Designing a minibinder for a Bacillota glycerophosphodiester phosphodiesterase

A tryptophan, the middle of three in a row near the end of the chain, marks the binding site on our target, a glycerophosphodiester phosphodiesterase family protein from Bacillota. The sequence used may be just one domain of it. Every structure and outcome here comes from a prediction model, and none is measured.

The target: MYTKNQSIRELIDKNRILIAAHRGTCGGNVVQNTCLAYKNALLHGADMIEVDASMTTDKVFYAFHNGEEPLELGIDRDIRTMSSEEVEKLFTLNSLRQVCGQKLEHLEDVLEHFRGKCLINIDRSWFYWKEIIALLDRMDMKDQIVWWWG

The starting 80-residue binder: MEKQYRSFELKIFANTSNKEEFKKGFERVRRLLKKFEDEGSAFVIMFMVFVSEKNKEDVMKEFEELKDDSRNIFVIVREI

This is the structural model for those sequences.
């Protein structure tokens, strides 16, 4: 169970087994790195979530693992080379590579959705260390974020 | 993989210093796996288990029971 200012070590010592779900639990029409995928992970019994971060050219963060664009978005471009205006036009593909109506989610929206609910690791964040820290400061969520190189 | 699969990577941080609490935690892992099985879809699960050197043998023994190549359940144990 999450409480403010807990360390990963304190949680492991208390629970003896701590389960973290990378990208959530996804499949079918549930796309990775979405609030729905993370809700499913917590409902399945995960204790915390691990969210991937990708930043656009105009410094907007999406919950997305760079390199997944062909499989998840059906495009041959790196979203880190796109503007947020361009990214907002994209639709995700389900596990059968069909457009499923789900959009990429903003990292800020995912973080806000899980405020106070679980510890969160933000993966792929070392590329954007300064910008991520600024975001977490603005959201007052630094105490809920756990870091590892994972 | 041609078939529709749900793919899961679960990081497990485990400590066996208290056997009673470890067993409770491991039961949570088993219930989580059962929920995936009960959903009836094909899946691939990677359990990435992080342990201290001191706990490694005990943790490996328990998590070996979860490993099942025929059901696409994979376990990797690492020291932290």
């Amino acid at each position: 169970m999450y409480t403010k200012n807990q360390s990963i070590r304190e949680l492991i010592d208390k629970n003896r087994i701590l389960i973290a779900a990378h990208r959530g639990t996804c499949g079918g029409n549930v796309v990775q790195n979405t609030c729905l995928a993370y809700k499913n992970a917590l409902l399945h019994g995960a204790d915390m979530i691990e969210v991937d971060a990708s930043m656009t050219t105009d410094k907007v963060f999406y919950a997305f693992h760079n390199g997944e664009e062909p499989l998840e978005l059906g495009i041959d471009r790196d979203i880190r080379t796109m503007s947020s205006e361009e990214v907002e036009k994209l639709f995700t593909l389900n596990s059968l590579r069909q457009v499923c109506g789900q959009k990429l989610e903003h990292l800020e929206d995912v973080l806000e959705h899980f405020r106070g609910k679980c510890l969160i690791n933000i993966d792929r964040s070392w590329f954007y260390w300064k910008e991520i820290i600024a975001l977490l400061d603005r959201m007052d969520m630094k105490d809920q974020i756990v870091w590892w190189w994972g | 993989m041609e078939k529709q699969y749900r793919s899961f990577e679960l990081k497990i941080f485990a400590n066996t210093s208290n056997k009673e609490e470890f067993k409770k935690g491991f039961e949570r892992v088993r219930r989580l796996l059962k929920k995936f099985e009960d959903e009836g879809s094909a899946f691939v699960i990677m359990f990435m288990v992080f342990v201290s050197e001191k706990n490694k043998e005990d943790v490996m023994k328990e998590f070996e029971e979860l490993k099942d190549d025929s059901r696409n359940i994979f376990v990797i144990v690492r020291e932290i």

The binder's first strand pairs with a target strand at L18, A20 and H22, close to that tryptophan, W148. Its first helix lies over target I17, I19 and H44. Each mutant is compared with the baseline, the best design so far, and mutations always refer to binder residues.

1. Q: What does F13->Q do in the binder's first strand? A: It scores far below the baseline. F13 rests against target I12, L18 and W148 while its backbone hydrogen-bonds to L18. With glutamine, the model cannot place the binder reliably. A polar amide is probably a poor substitute for a ring in such greasy surroundings.

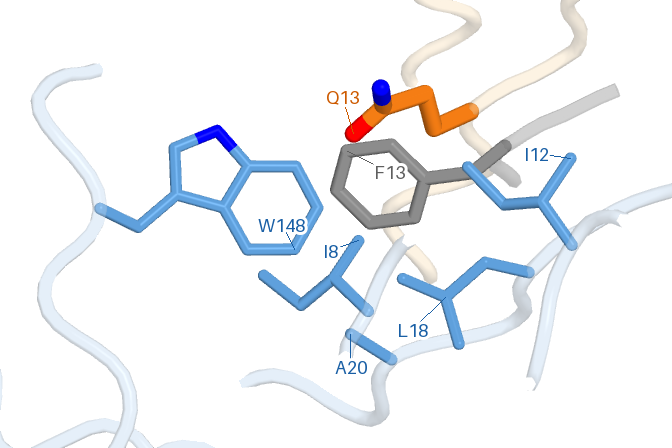
F13->Q near target I12, L18 and W148, with the old side chain in gray, the new one in orange and target residues in blue. These views use one predicted model apiece and draw its polar contacts as dashes; the description keeps to bonds found in a majority of the models.

2. Q: How does F13->I/F36->L fare, with an aliphatic residue in both strand and helix? A: The calculation disfavors it. I13 keeps its contacts with target L18 but no longer reaches I12 or W148, while L36 holds target H44 and loses T25. Both smaller side chains cover less surface, and either could be responsible.

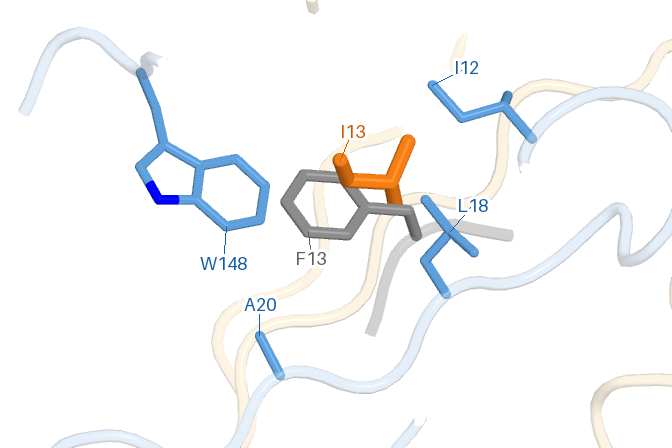
F13->I beside target I12, L18, A20 and W148.

3. Q: What about E21->W, in the first helix? A: Predicted binding weakens sharply. E21 lies against target R16, whereas the mutant has no dependable bound arrangement to inspect. A bulky indole may be hard to fit beside this polar target loop.

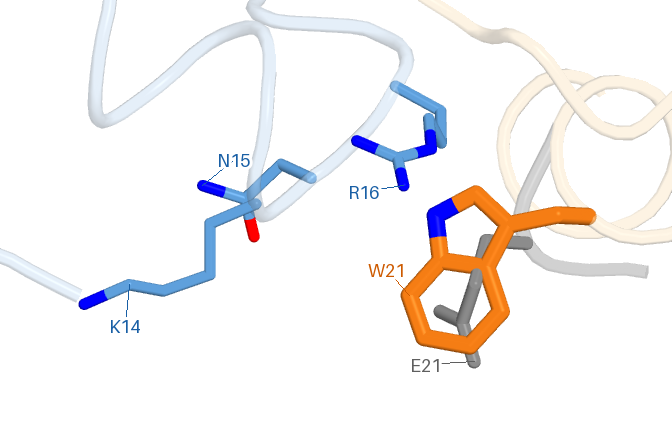
E21->W laid onto the earlier design's pose, near target K14, N15 and R16.

4. Q: Does K11->R, in the first strand, make a difference? A: It scores far above the baseline and replaces it. K11 touches target W148 and forms a salt bridge with E50. R11 gives these up to lie against target H22 and hydrogen-bond to it, keeping the backbone bond to A20. Binder E9 loses a hydrogen bond to H22, while R6 gains bonds to target T25 and N40. Arginine's broad guanidinium may suit the histidine and help seat the whole strand.

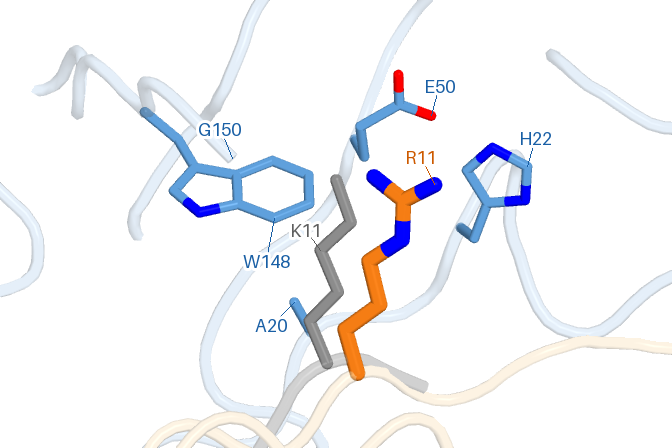
K11->R among target A20, H22, E50 and W148.

5. Q: What happens with F26->Y/F36->S in the first helix? A: The calculation strongly disfavors the pair. In the baseline, F26 contacts target I17 and F36 spans T25 and H44, but the mutant cannot be docked with confidence. Both mutations bring a hydroxyl to a hydrophobic face, and serine also removes a ring. Their effects cannot be separated here.

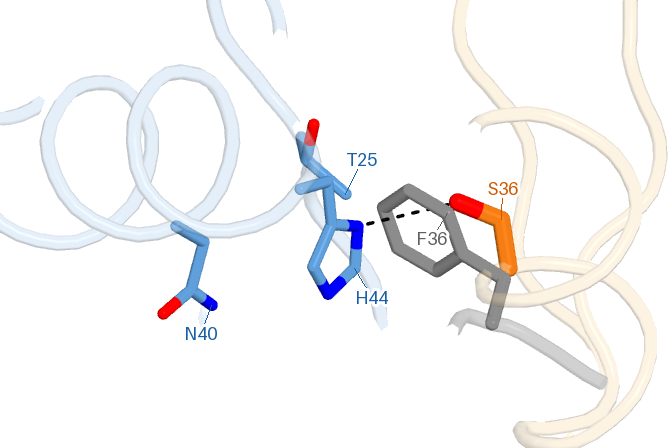
F36->S near target T25, N40 and H44.

6. Q: And S7->N/L32->M, in the strand and helix respectively? A: This mutant is predicted to strengthen binding and becomes the baseline, with K11->R retained. N7 keeps serine's backbone bond to target C26. M32 preserves leucine's contacts with target I19, H44 and G45 and also reaches A46, while binder Q4 gains a hydrogen bond to target N29. Flexible methionine may fill this spot better, though neither mutation is tested alone.

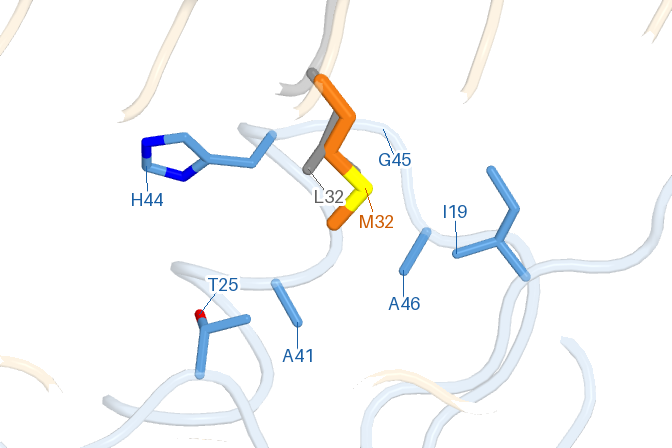
L32->M among target I19, H44, G45 and A46.

7. Q: What is the effect of F36->A by itself? A: It scores far below the baseline. Phenylalanine bridges target T25 and H44, but alanine only grazes H44. Binder Q4, Y5 and R6 also lose hydrogen bonds to the target loop running from T25 to N29. Together with the leucine and serine mutants, this suggests that the position needs a large side chain.

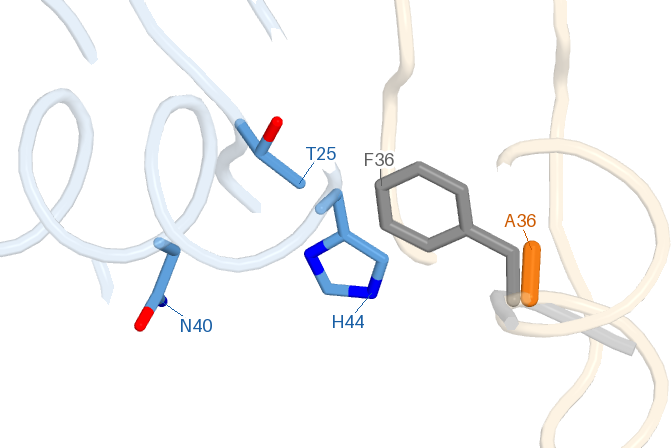
F36->A beside target T25, N40 and H44.

8. Q: How does the model respond to F13->Y/G40->F, in the strand and a loop? A: It disfavors the combination. Y13 keeps the ring's contacts with target I8, L18 and W148 and adds a hydrogen bond to E50. F40 touches target H44, where glycine has no lasting contact. Meanwhile binder E2 and Q4 lose contacts with target L96, G28 and N29, which may outweigh the additions. The responsible mutation is unclear.

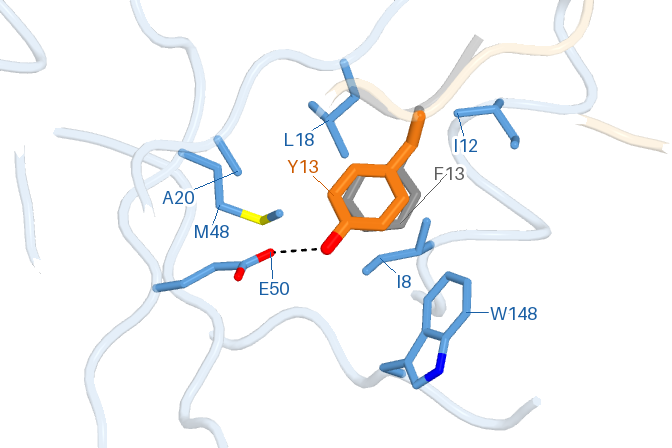
F13->Y among target I8, L18, E50 and W148.

9. Q: What if both mutations sit in the strand, as in E9->D/F13->Y? A: Predicted binding is much weaker. D9 keeps glutamate's contacts with target H22 and adds a hydrogen bond, while Y13 bonds to target E50 and also touches A20. Yet binder E2, Q4 and Y5 lose contacts with target L96, N29 and G28. Local gains may come at the expense of the fit farther along the chain.

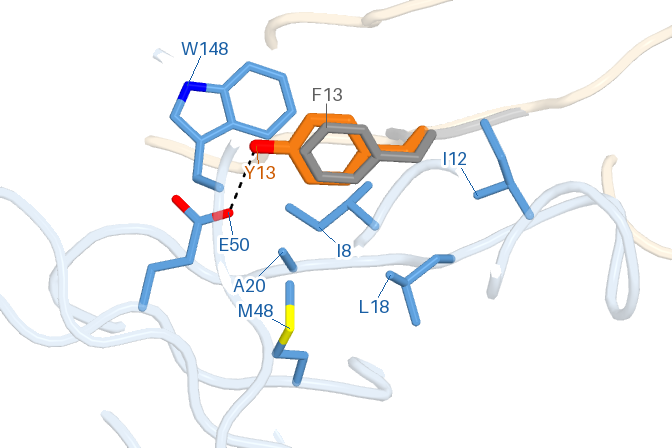
F13->Y beside target L18, A20, E50 and W148.

10. Q: Where does F8->M, also in the strand, land? A: Below the baseline. Both side chains lean on target T25, but with methionine, binder E2, Q4 and Y5 again lose contacts, despite some gains elsewhere. A rigid ring may brace this end of the strand better than a flexible chain does.

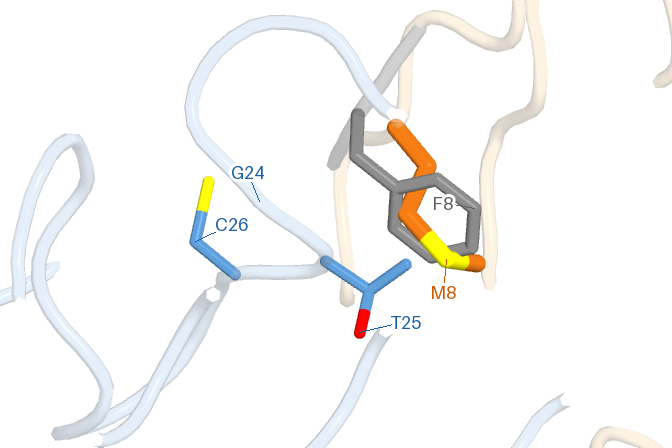
F8->M next to target G24, T25 and C26.

11. Q: What comes of R6->M/A14->T, at opposite ends of the strand? A: The calculation disfavors it. R6 hydrogen-bonds to target N40 and the backbone of T25 and C26, whereas M6 simply rests against C26 and G27. T14 touches target I17 as alanine does, but binder F26 loses its contact there. This mutant alone cannot tell us which change matters.

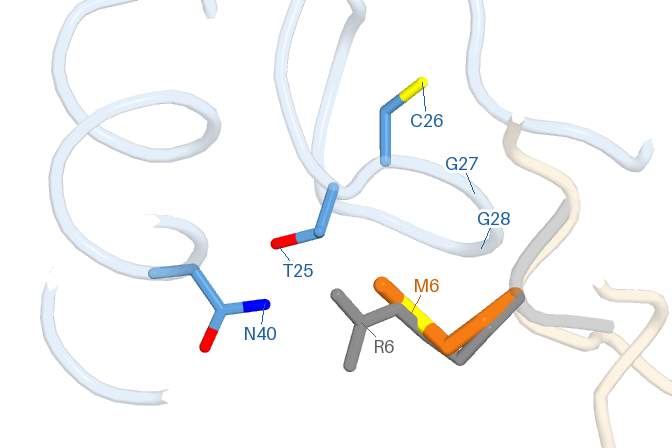
R6->M near target T25, C26, G27 and N40.

12. Q: How does E9->D do on its own? A: It scores far below the baseline, so it could account for the result in mutant 9 without the tyrosine. Aspartate again adds a hydrogen bond to target H22, and binder E2, Q4 and Y5 again lose contacts. The shorter side chain may shift the strand as it reaches for the histidine.

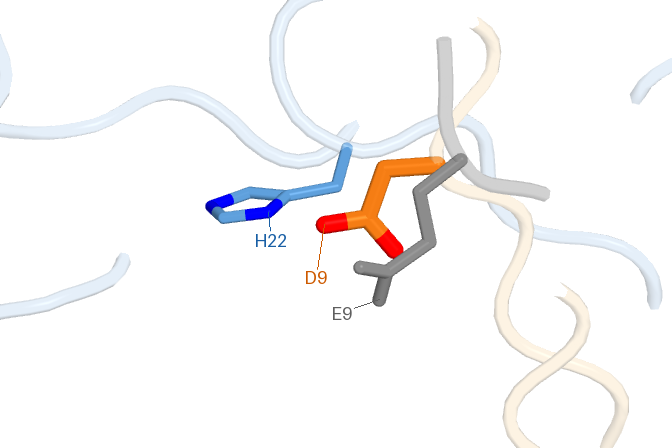
E9->D beside target H22.

13. Q: And R6->M on its own? A: It scores about level with the baseline, which stays in place. Methionine trades arginine's hydrogen bonds to target T25, C26 and N40 for nonpolar contact with C26 and G27. Those bonds appear dispensable, at least when another long, flexible side chain fills the space.

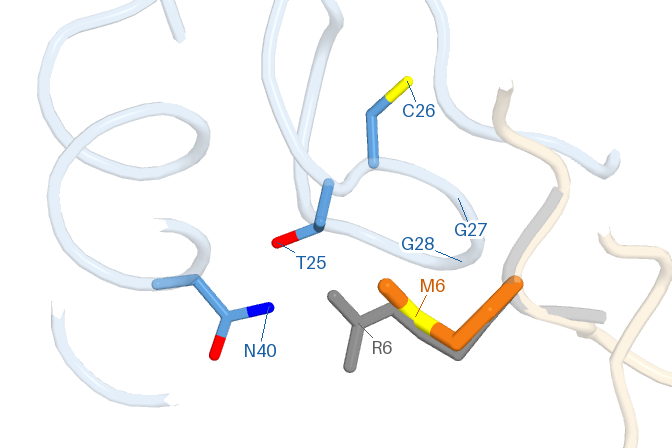
R6->M alongside target T25, C26, G27 and N40.

14. Q: What does R6->F do at the same position? A: It is predicted to weaken binding greatly. Like methionine, phenylalanine drops the hydrogen bonds and touches target C26 and G27, and here binder Q4 also loses its bond to target N29. The contacts barely distinguish the two replacements, but a stiff, wide ring may fit this glycine-rich loop poorly.

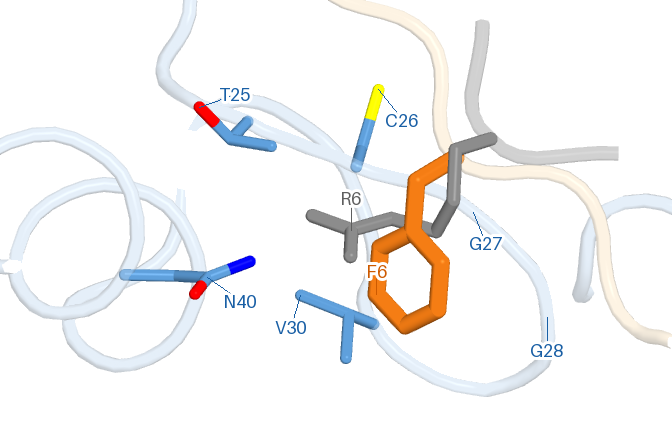
R6->F near target C26, G27, G28 and N40.

15. Q: How does the first helix take E21->D? A: The calculation strongly disfavors it. In this baseline E21 touches target N15, whereas D21 forms a salt bridge with target R16. Binder R6, F13 and F26 lose contacts with target N40, I8 and I17, respectively. Aspartate is a poorer helix former, and its short reach may pull the helix out of position.

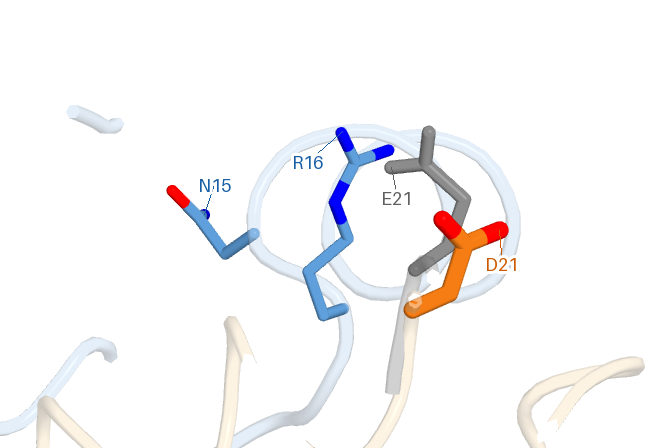
E21->D beside target N15 and R16.

16. Q: What about A14->T alone, at the end of the strand? A: It falls far below the baseline. Threonine keeps the contact with target I17 and adds a hydrogen bond to the R16 backbone, but binder F13, F26 and V29 lose touch with target I8, I17 and I19. Its branched side chain may crowd the hydrophobic junction. This likely explains mutant 11, though the contacts do not show why that pair suffers less.

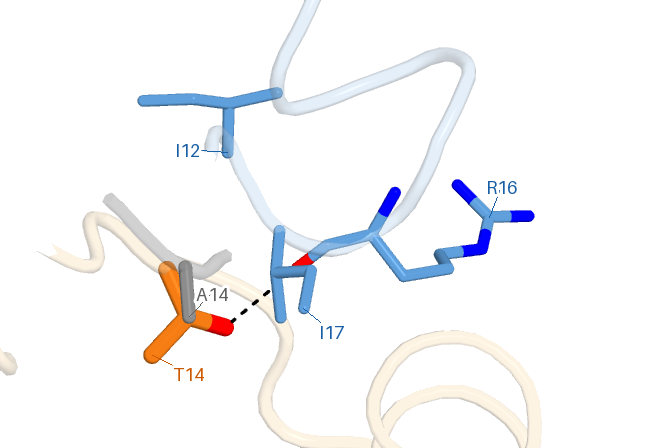
A14->T near target I12, R16 and I17.

17. Q: What follows from E39->D, late in the first helix? A: Predicted binding drops steeply. E39 hydrogen-bonds to target H44, while D39 makes no persistent contact with the target. The charge is unchanged, so the likely cause is a side chain too short to reach the histidine.

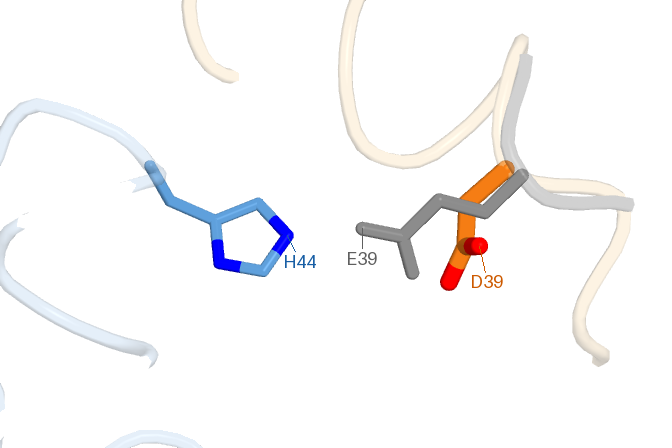
E39->D beside target H44.

The best design is mutant 6, carrying S7->N/K11->R/L32->M. It scores far above the starting binder, and its interface is modelled with confidence.

Its sequence: MEKQYRNFELRIFANTSNKEEFKKGFERVRRMLKKFEDEGSAFVIMFMVFVSEKNKEDVMKEFEELKDDSRNIFVIVREI

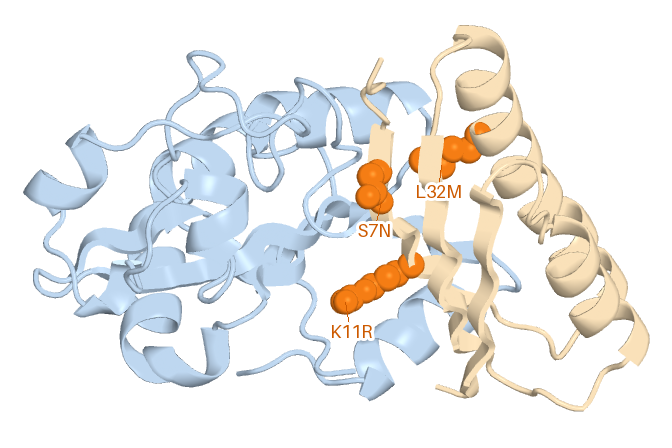
The final complex, with the target in pale blue, the binder in pale orange and side chains that differ from the start as orange spheres.

For this target, the predictions favor a binder strand paired with L18, A20 and H22 and continuing along the loop at C26 and G28. On that strand they favor F13 against target L18 and W148, F8 against T25, and R11 and E9 at H22. Binder position 14 does better as a small alanine, and position 6 accepts a long, flexible arginine or methionine.

On the helix, the predictions favor a hydrophobic face over target I17 and I19, with the large F36 spanning T25 and H44. M32 reaches target A46, though its advantage is seen only together with N7. Glutamate is preferred at binder position 39, where it reaches H44, and at 21, beside the target's N15 loop.

The changes to avoid are shortening the glutamates at binder positions 9, 21 and 39, giving up the rings at 8, 13 and 36, and adding a ring at 6 or 21 or a branch at 14. A new hydrogen bond or salt bridge is no guarantee of a better prediction, especially when contacts elsewhere are lost.